# Notebook: a nanobody against a TFIIEalpha/SarR/Rpc3 HTH domain-containing protein

The target is a TFIIEalpha/SarR/Rpc3 HTH domain-containing protein, and the sequence below may be one domain of it. The binder is a nanobody, a single antibody domain that reaches its target mainly through three loops, CDR1 to CDR3. Every structure here, and every gain, loss or tie in binding, is a computed estimate and not a measurement.

Target sequence: MNTYNEKEIIHYPNLRTMLMVEKILRDADKMIDREELKRRLPTKVMHQTLNLILKYLEEKGMIIDSHKGILWIYNPSPKLKKAIENAREI

Starting design: QVQLVESGGGLVQAGDSLRLSCAASGRTDSLWYMGWFRQAPGKERERVASIELDDGSTDYADSVKGRFTISRDNAKRTLYLQMNTLKPEDTAVYYCAAVDSSQRPYWGQGTQVTVSS

Predicted structure:
């Protein structure tokens, strides 16, 4: 019998799914909602799994998850950010 | 184009309070989101608290709920973080962030908070 204690089992998103969500949000270059994010994913992802991924990204300051939508805000490094800003001015 | 400058950090003992300020200047009228983030040495950045400026909705990390309060003074374009009952694990550089209507993020350079036991 292979019954496990359900309270100890947490739905962990696999790394591939997390990277796919991150890439979609980063590449969107605009705010998108959860329905659009689901449409852009190549596989169906459970609602609870997606919420865990988004909570993790939000807690790490990579995204904003708001009633207006989901927006990528990650700032790579102060040195790289400054170099990018200087290049845009030229 | 928005500049953010944090202030109010320092060295305090556990149980103390501090109030952080983030002064926003430039084209601040289009901002719709502001927030506080922190990064401890050797750790990844994390969100502390946020406020959506259109309806005043606030959100907090679980680790700071009931101890920290985010607020804003619209007349002065200043974001505040009232930090009560500080713990050593709150030691970090605290960053202010904002997002404008073109979805462009802005970050301050940070202020150090050190909490000794």
């Amino acid at each position: 019998m292979n019954t496990y204690n359900e309270k100890e089992i947490i739905h962990y998103p696999n790394l591939r799914t997390m990277l796919m969500v991150e890439k979609i949000l980063r590449d969107a270059d605009k705010m998108i909602d959860r329905e659009e994010l689901k449409r852009r994913l190549p596989t169906k992802v459970m609602h609870q799994t997606l919420n865990l991924i988004l909570k993790y990204l939000e807690e790490k300051g990579m995204i904003i998850d708001s009633h207006k939508g989901i927006l990528w805000i990650y700032n790579p490094s102060p040195k790289l950010k400054k170099a990018i800003e200087n290049a845009r001015e030229i | 184009q928005v500049q953010l400058v944090e202030s109010g950090g320092g060295l305090v003992q556990a149980g103390d309070s501090l109030r952080l300020s983030c002064a926003a200047s430039g084209r601040t009228d289009s901002l719709w989101y502001m927030g506080w983030f922190r990064q401890a040495p050797g750790k990844e950045r994390e969100r502390v608290a946020s406020i959506e400026l259109d309806d005043g909705s606030t959100d907090y990390a679980d680790s700071v709920k009931g101890r920290f309060t985010i607020s804003r003074d619209n007349a002065k374009r200043t974001l505040y973080l009232q930090m009560n009952t500080l713990k050593p694990e709150d030691t970090a550089v605290y960053y202010c962030a904002a997002v404008d209507s073109s979805q462009r993020p802005y970050w301050g350079q940070g202020t150090q908070v050190t909490v000794s036991s």

Residues are numbered sequentially along each chain, without an antibody numbering scheme.

In the starting pose, the binder covers a patch of mixed character. The target's Ile64 and Leu71, on strands, and Ile73, in a loop, offer apolar surface. Glu58 and Glu59, on a helix, make one side acidic, while Lys68, in a loop, adds a positive charge.

From CDR1, the binder's Trp32 lies against the target's Met31, Ser66 and Lys68, and Tyr33 covers Ile64. In CDR2, Asp54 forms a salt bridge with Lys68, while Asp59 sits close to Glu58, like charge facing like. CDR3 brings Val99 to Ile64 and Leu71, Gln103 to Leu71, and Pro105 to Ile73. Framework residues add to this: Phe37 meets Gly61 and Ile73, Trp107 meets Ile73 and Asn75, and Arg47 packs against Glu58 and Glu59, with a backbone-to-backbone hydrogen bond to Glu59.

## 1. Mutant W32Y

The edit replaces Trp32 in the binder's CDR1, which rests on the target's Met31, Ser66 and Lys68. With W32Y, the binder is predicted to bind the target about as tightly as before. The starting design remains the best design so far.

Tyr32 keeps Met31 and Lys68 but loses Ser66. The binder's Glu52 now reaches Ser66 and His67, with a side-chain hydrogen bond to the backbone of His67, while Trp107 loses Asn75. Tyrosine is smaller but still aromatic, which probably lets it do much of tryptophan's work here.

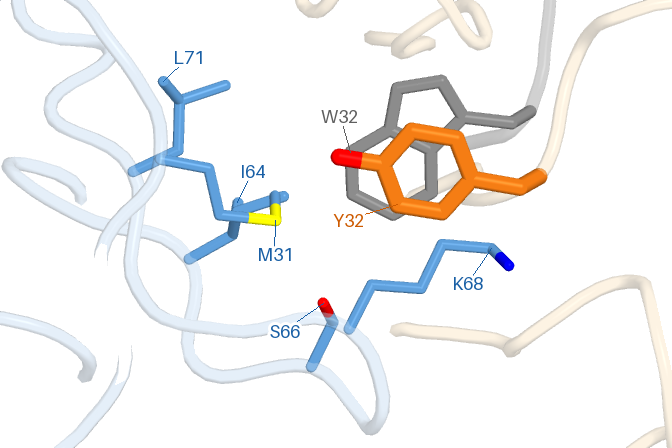
Close-up of W32Y, with the old side chain in gray, the new one in orange, and the target's Met31, Ile64, Ser66, Lys68 and Leu71 in blue. Here and below, any dashes link polar atoms that lie close in one sampled model; the text follows the consensus of the predictions, so the two can differ.

## 2. Mutant Y33I

Tyr33, also in CDR1, packs its aromatic side chain against the target's Ile64. Y33I, when placed in the best design so far, is predicted to shift binding to the target unfavorably, and by a large margin. The edit is not carried forward.

The model does not settle on a reliable placement for Ile33, so its contacts cannot be read. Isoleucine is apolar but has no ring, which suggests that greasiness alone does not replace tyrosine here.

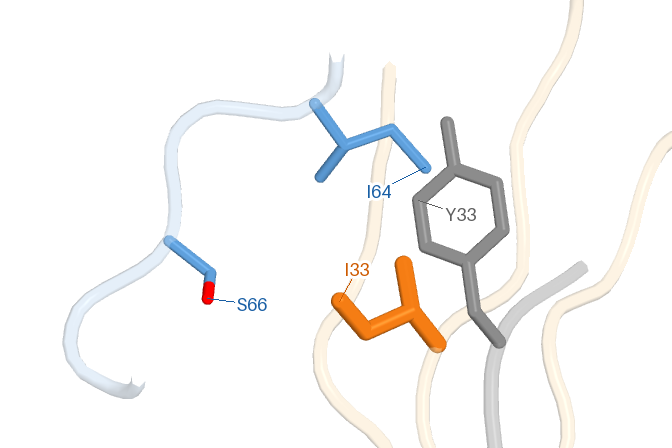
Close-up of Y33I, with the target's Ile64 and Ser66.

## 3. Mutant Y33N

The same binder position now receives asparagine, in place of the tyrosine that covers the target's Ile64. Against the target, the Y33N variant is predicted to perform far worse than the best design so far, which stays unchanged.

The pose around Asn33 is too uncertain to interpret. A likely reason for the loss is that a small polar side chain offers an apolar residue such as Ile64 much less than an aromatic ring does.

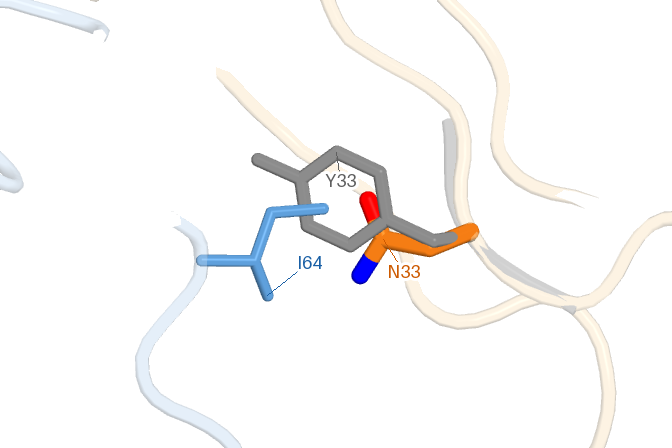
Close-up of Y33N, with the target's Ile64.

## 4. Mutant Y33T

Threonine takes the place of Tyr33, and the contact at stake is again the one with the target's Ile64. Mutant Y33T; the predicted target binding is strongly diminished. Tyr33 stays in the best design so far.

No dependable contacts can be assigned to Thr33. It is short and has no ring, so it probably cannot cover Ile64 as tyrosine does.

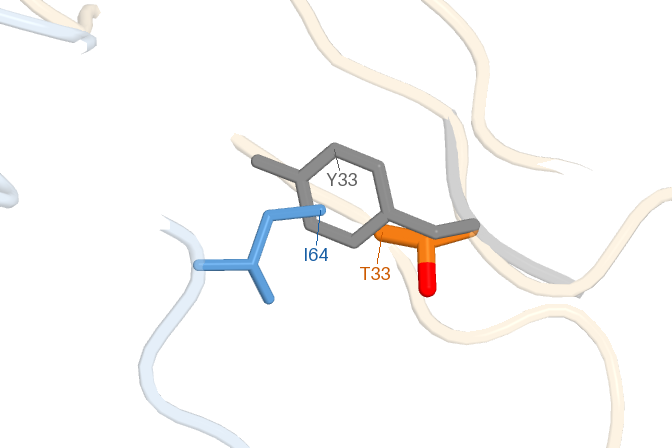
Close-up of Y33T, the variant laid onto the earlier design's pose, with the target's Ile64.

## 5. Mutant R104L

Arg104 lies in the binder's CDR3 and holds no steady contact with the target. As a variant of the best design so far, R104L is predicted to be an equally effective binder of the target, give or take. The best design so far keeps Arg104.

Leu104 does find neighbors, packing against the target's Glu85 and Arg88, while the binder's Trp107 loses Asn75. Leucine cannot pair with the charges of Glu85 or Arg88, which may be why the added contact brings no visible gain.

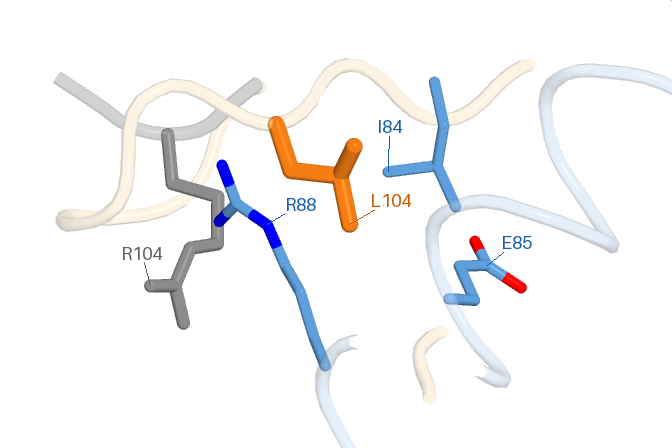
Close-up of R104L, with the target's Ile84, Glu85 and Arg88.

## 6. Mutant Y106F

Tyr106, in CDR3, has no steady contact with the target. The edit removes only its hydroxyl group and keeps the ring. With Y106F, the binder is expected to bind the target about as tightly as before, and the best design so far does not change.

Phe106 makes no steady contact either. The tie fits a side chain that takes little direct part in the interface.

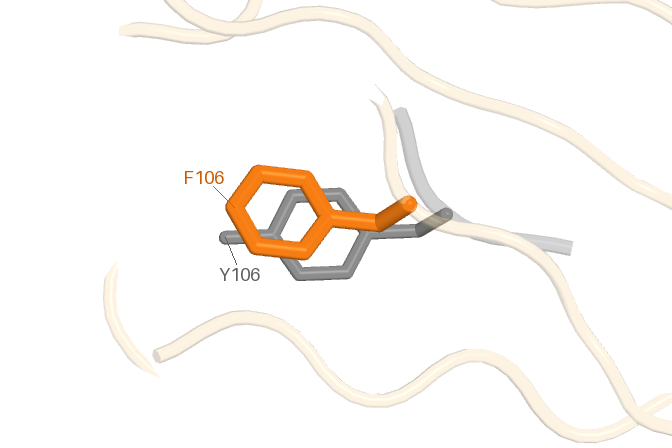
Close-up of Y106F, where no target residue is close enough to be drawn.

## 7. Mutant Y33K

Lysine now replaces the binder's Tyr33, the residue that packs against the target's Ile64. Y33K, when placed in the best design so far, is predicted to shift binding to the target unfavorably, again by a large margin. The edit is dropped.

Where Lys33 would settle is unclear in the model. Lysine is long, but it carries a charge and lacks a ring, so it is probably a poor partner for apolar Ile64.

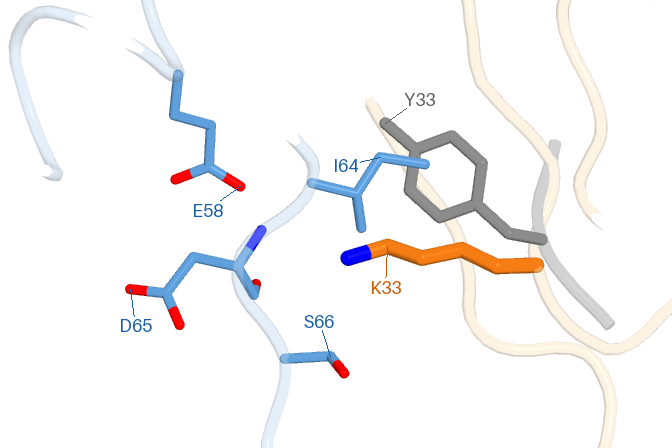
Close-up of Y33K, with the target's Glu58, Ile64, Asp65 and Ser66.

## 8. Mutant Y33D

Aspartate at position 33 exchanges the ring over the target's Ile64 for a short, negatively charged side chain. Against the target, the Y33D variant is predicted to perform far worse than the best design so far, so Tyr33 stays.

The modelled position of Asp33 is not reliable enough to list contacts. A charge facing apolar Ile64, with no ring to cover it, is a plausible cause.

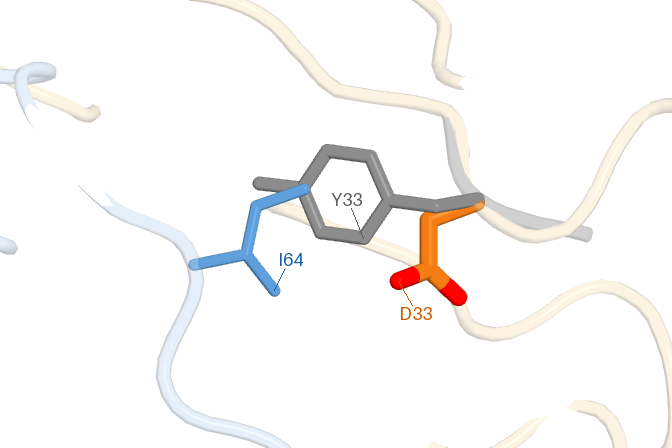
Close-up of Y33D, the variant laid onto the earlier design's pose, with the target's Ile64.

## 9. Mutant Q103R

Gln103, in CDR3, packs against the target's Leu71. The edit puts a longer, positively charged side chain there. Mutant Q103R; the predicted target binding is diminished. The best design so far keeps Gln103.

The placement of Arg103 is left open by the model. Its charge may suit the apolar surface of Leu71 less well than neutral glutamine does.

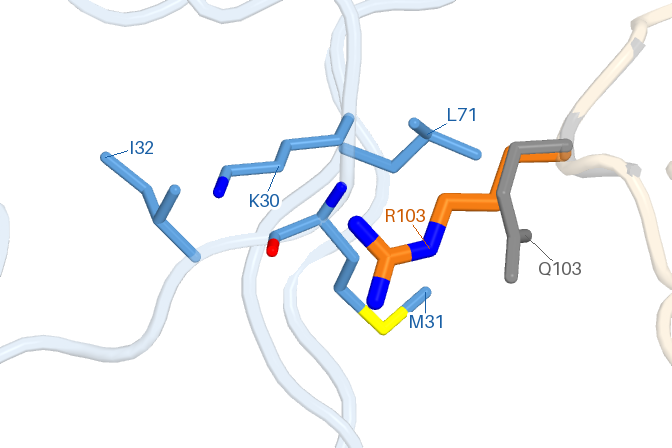
Close-up of Q103R, the variant laid onto the earlier design's pose, with the target's Lys30, Met31, Ile32 and Leu71.

## 10. Mutant V99L

Val99, in CDR3, packs against the target's Ile64 and Leu71. Leucine is also apolar, but slightly larger. As a variant of the best design so far, V99L is predicted to be a weaker binder of the target, and it is set aside.

The model gives no clear picture of how Leu99 sits. Since the apolar character is unchanged, the difference in size or shape is the likelier problem.

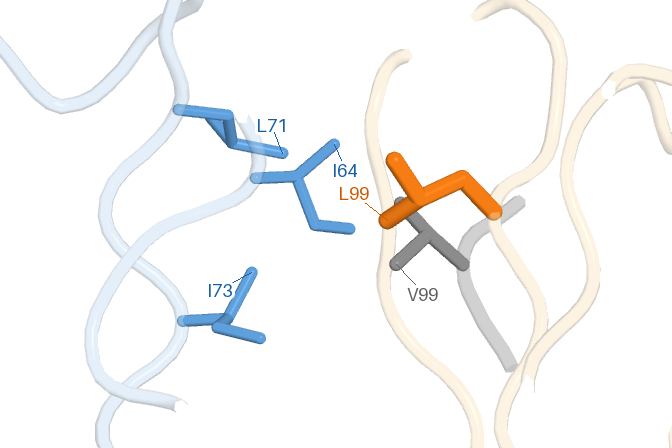
Close-up of V99L, with the target's Ile64, Leu71 and Ile73.

## 11. Mutant Q103Y

Position 103 of the binder is edited again, this time from glutamine to tyrosine, with the packing against the target's Leu71 at stake. With Q103Y, the binder is predicted to bind the target about as tightly as before. Gln103 remains in the best design so far.

Tyr103 keeps Leu71 and adds Met31. An uncharged aromatic side chain appears compatible with these apolar neighbors, although the extra contact does not register as a gain.

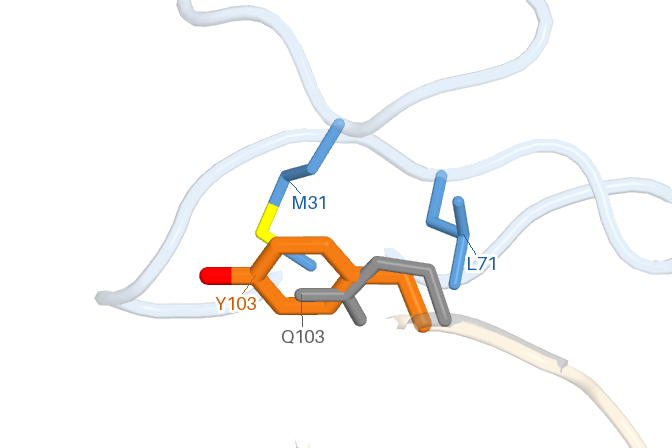
Close-up of Q103Y, with the target's Met31 and Leu71.

## 12. Mutant D55N

Asp55, in CDR2, has no steady contact with the target. The edit keeps its size nearly the same and removes its negative charge. D55N, when placed in the best design so far, is predicted to shift binding to the target favorably. The best design so far now carries Asn55.

Asn55 only grazes the target's His67. So slight a contact does not explain the gain, and its cause stays open.

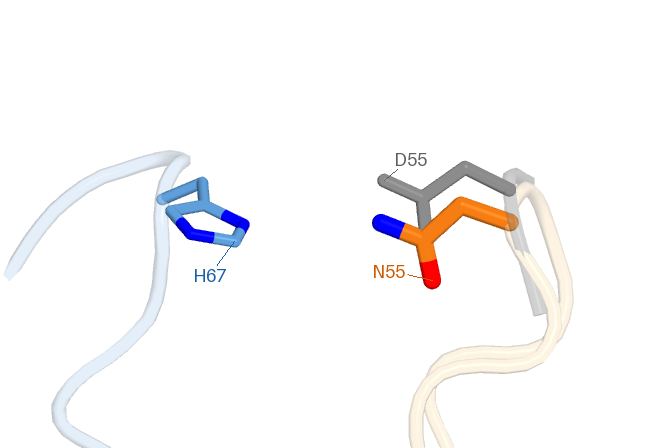
Close-up of D55N, with the target's His67.

## 13. Mutant D59K

Asp59, in CDR2, sits near the target's Glu58, two negative charges side by side. The edit reverses the binder's charge. Against the target, the D59K variant is predicted to perform better than the best design so far, and Lys59 joins Asn55 in it.

Lys59 packs against Glu58, forms a salt bridge with it, and makes a side-chain hydrogen bond to the backbone of Asp65. Arg47 gives up its packing against Glu58. Replacing a repulsion with an attraction is the likely reason for the gain.

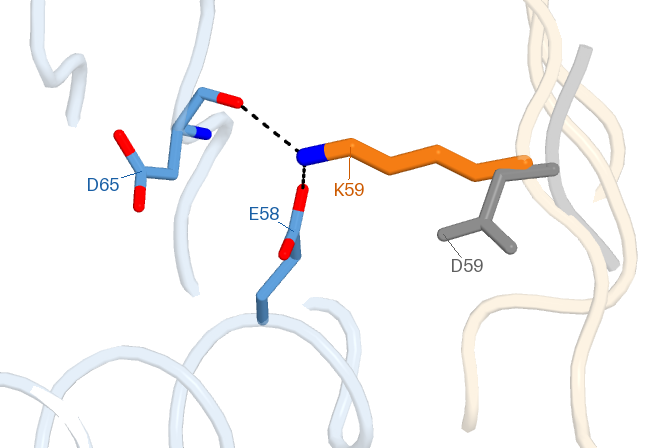
Close-up of D59K, with the target's Glu58 and Asp65.

## 14. Mutant N55E

Asn55, which barely meets the target's His67, is exchanged for the longer, negatively charged glutamate. Mutant N55E; the predicted target binding is roughly preserved. Asn55 stays in the best design so far.

Glu55 packs against His67 and forms a hydrogen bond with it. These contacts look richer than those of Asn55, yet no gain is predicted, and the contacts do not show why.

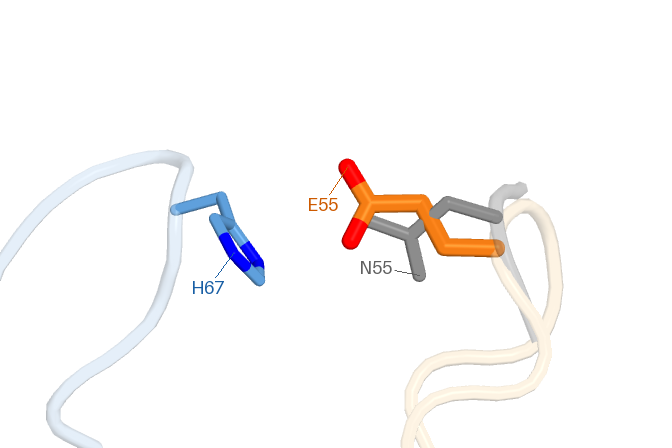
Close-up of N55E, with the target's His67.

## 15. Mutant P105L

Pro105, in CDR3, packs against the target's Ile73. Leucine keeps the position apolar but has a longer, more flexible side chain. As a variant of the best design so far, P105L is predicted to be a stronger binder of the target. Leu105 is carried forward with Asn55 and Lys59.

Leu105 still packs against Ile73. Elsewhere, the binder's Glu52 gains a side-chain hydrogen bond to the backbone of His67, and Asp62 gains a salt bridge with Lys55, while Trp107 loses a hydrogen bond to the backbone of Ile73. Leucine may simply suit Ile73 better, though the distant changes could also contribute.

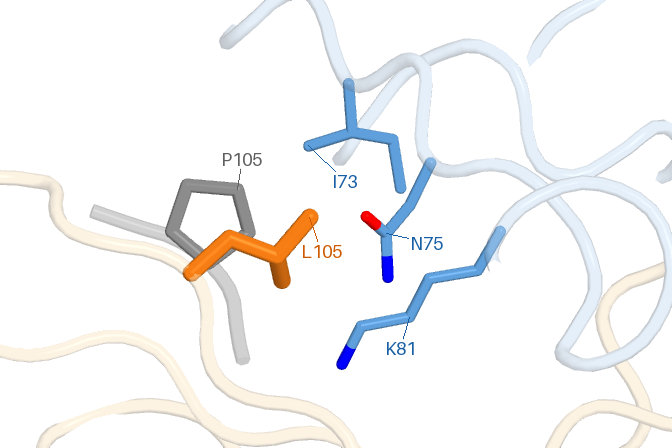
Close-up of P105L, with the target's Ile73, Asn75 and Lys81.

## 16. Mutant K59I

Lys59 holds the target's Glu58 through packing and a salt bridge, and its side chain hydrogen-bonds to the backbone of Asp65. The edit puts an apolar, uncharged residue there. With K59I, the binder is predicted to bind the target much less tightly, and Lys59 stays.

Ile59 hardly meets Glu58, and the salt bridge between the binder's Asp62 and the target's Lys55 is also lost. Isoleucine cannot answer Glu58's charge, which probably accounts for much of the drop.

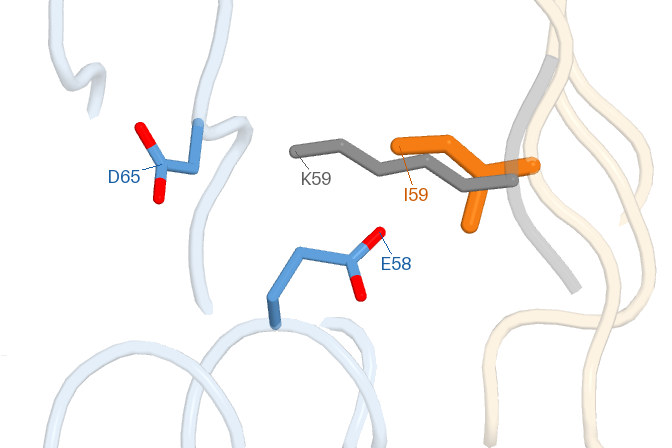
Close-up of K59I, with the target's Glu58 and Asp65.

## The final design

The best design overall is the starting nanobody with D55N/D59K/P105L. It is predicted to bind far better than the start, and its modelled interface is held with moderate confidence.

Final design: QVQLVESGGGLVQAGDSLRLSCAASGRTDSLWYMGWFRQAPGKERERVASIELDNGSTKYADSVKGRFTISRDNAKRTLYLQMNTLKPEDTAVYYCAAVDSSQRLYWGQGTQVTVSS

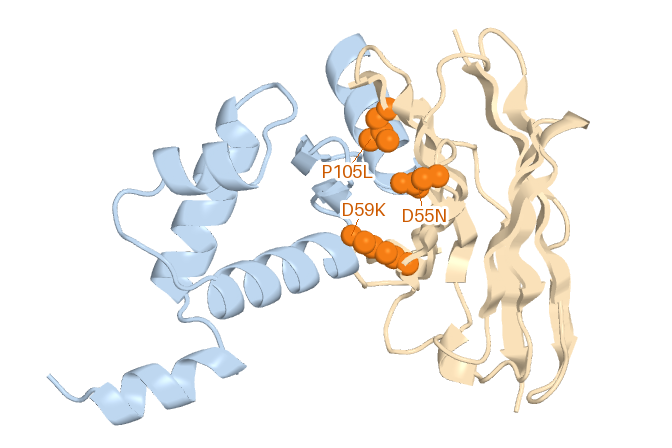
The whole final complex, with the target in pale blue, the binder in pale orange, and the side chains that differ from the start as orange spheres.

## What this target wants from a binder

The predictions favor an aromatic residue at binder position 33, over the target's Ile64. Tyrosine is the only residue that holds up there: isoleucine, asparagine, threonine, lysine and aspartate all cost heavily. Position 32 is more tolerant, since tyrosine does about as well as tryptophan.

Position 59 favors a positive charge facing the target's Glu58. Aspartate is weaker there, and isoleucine is much weaker than lysine, so both a like charge and a neutral apolar side chain are best avoided.

Around the target's Leu71 and Ile73, fit matters as well as polarity. Position 99 favors valine over the larger leucine. Position 103 accepts glutamine or tyrosine but not arginine, and position 105 favors leucine over proline.

At position 55, asparagine is favored over aspartate, yet glutamate ties with asparagine in a design that already has Lys59. That pattern gives no simple rule about charge. Positions 104 and 106 look permissive to the edits tried, R104L and Y106F.

Other contacts in the final model, such as the salt bridge from the binder's Asp54 to the target's Lys68, look sensible to keep, but no edit tests them directly.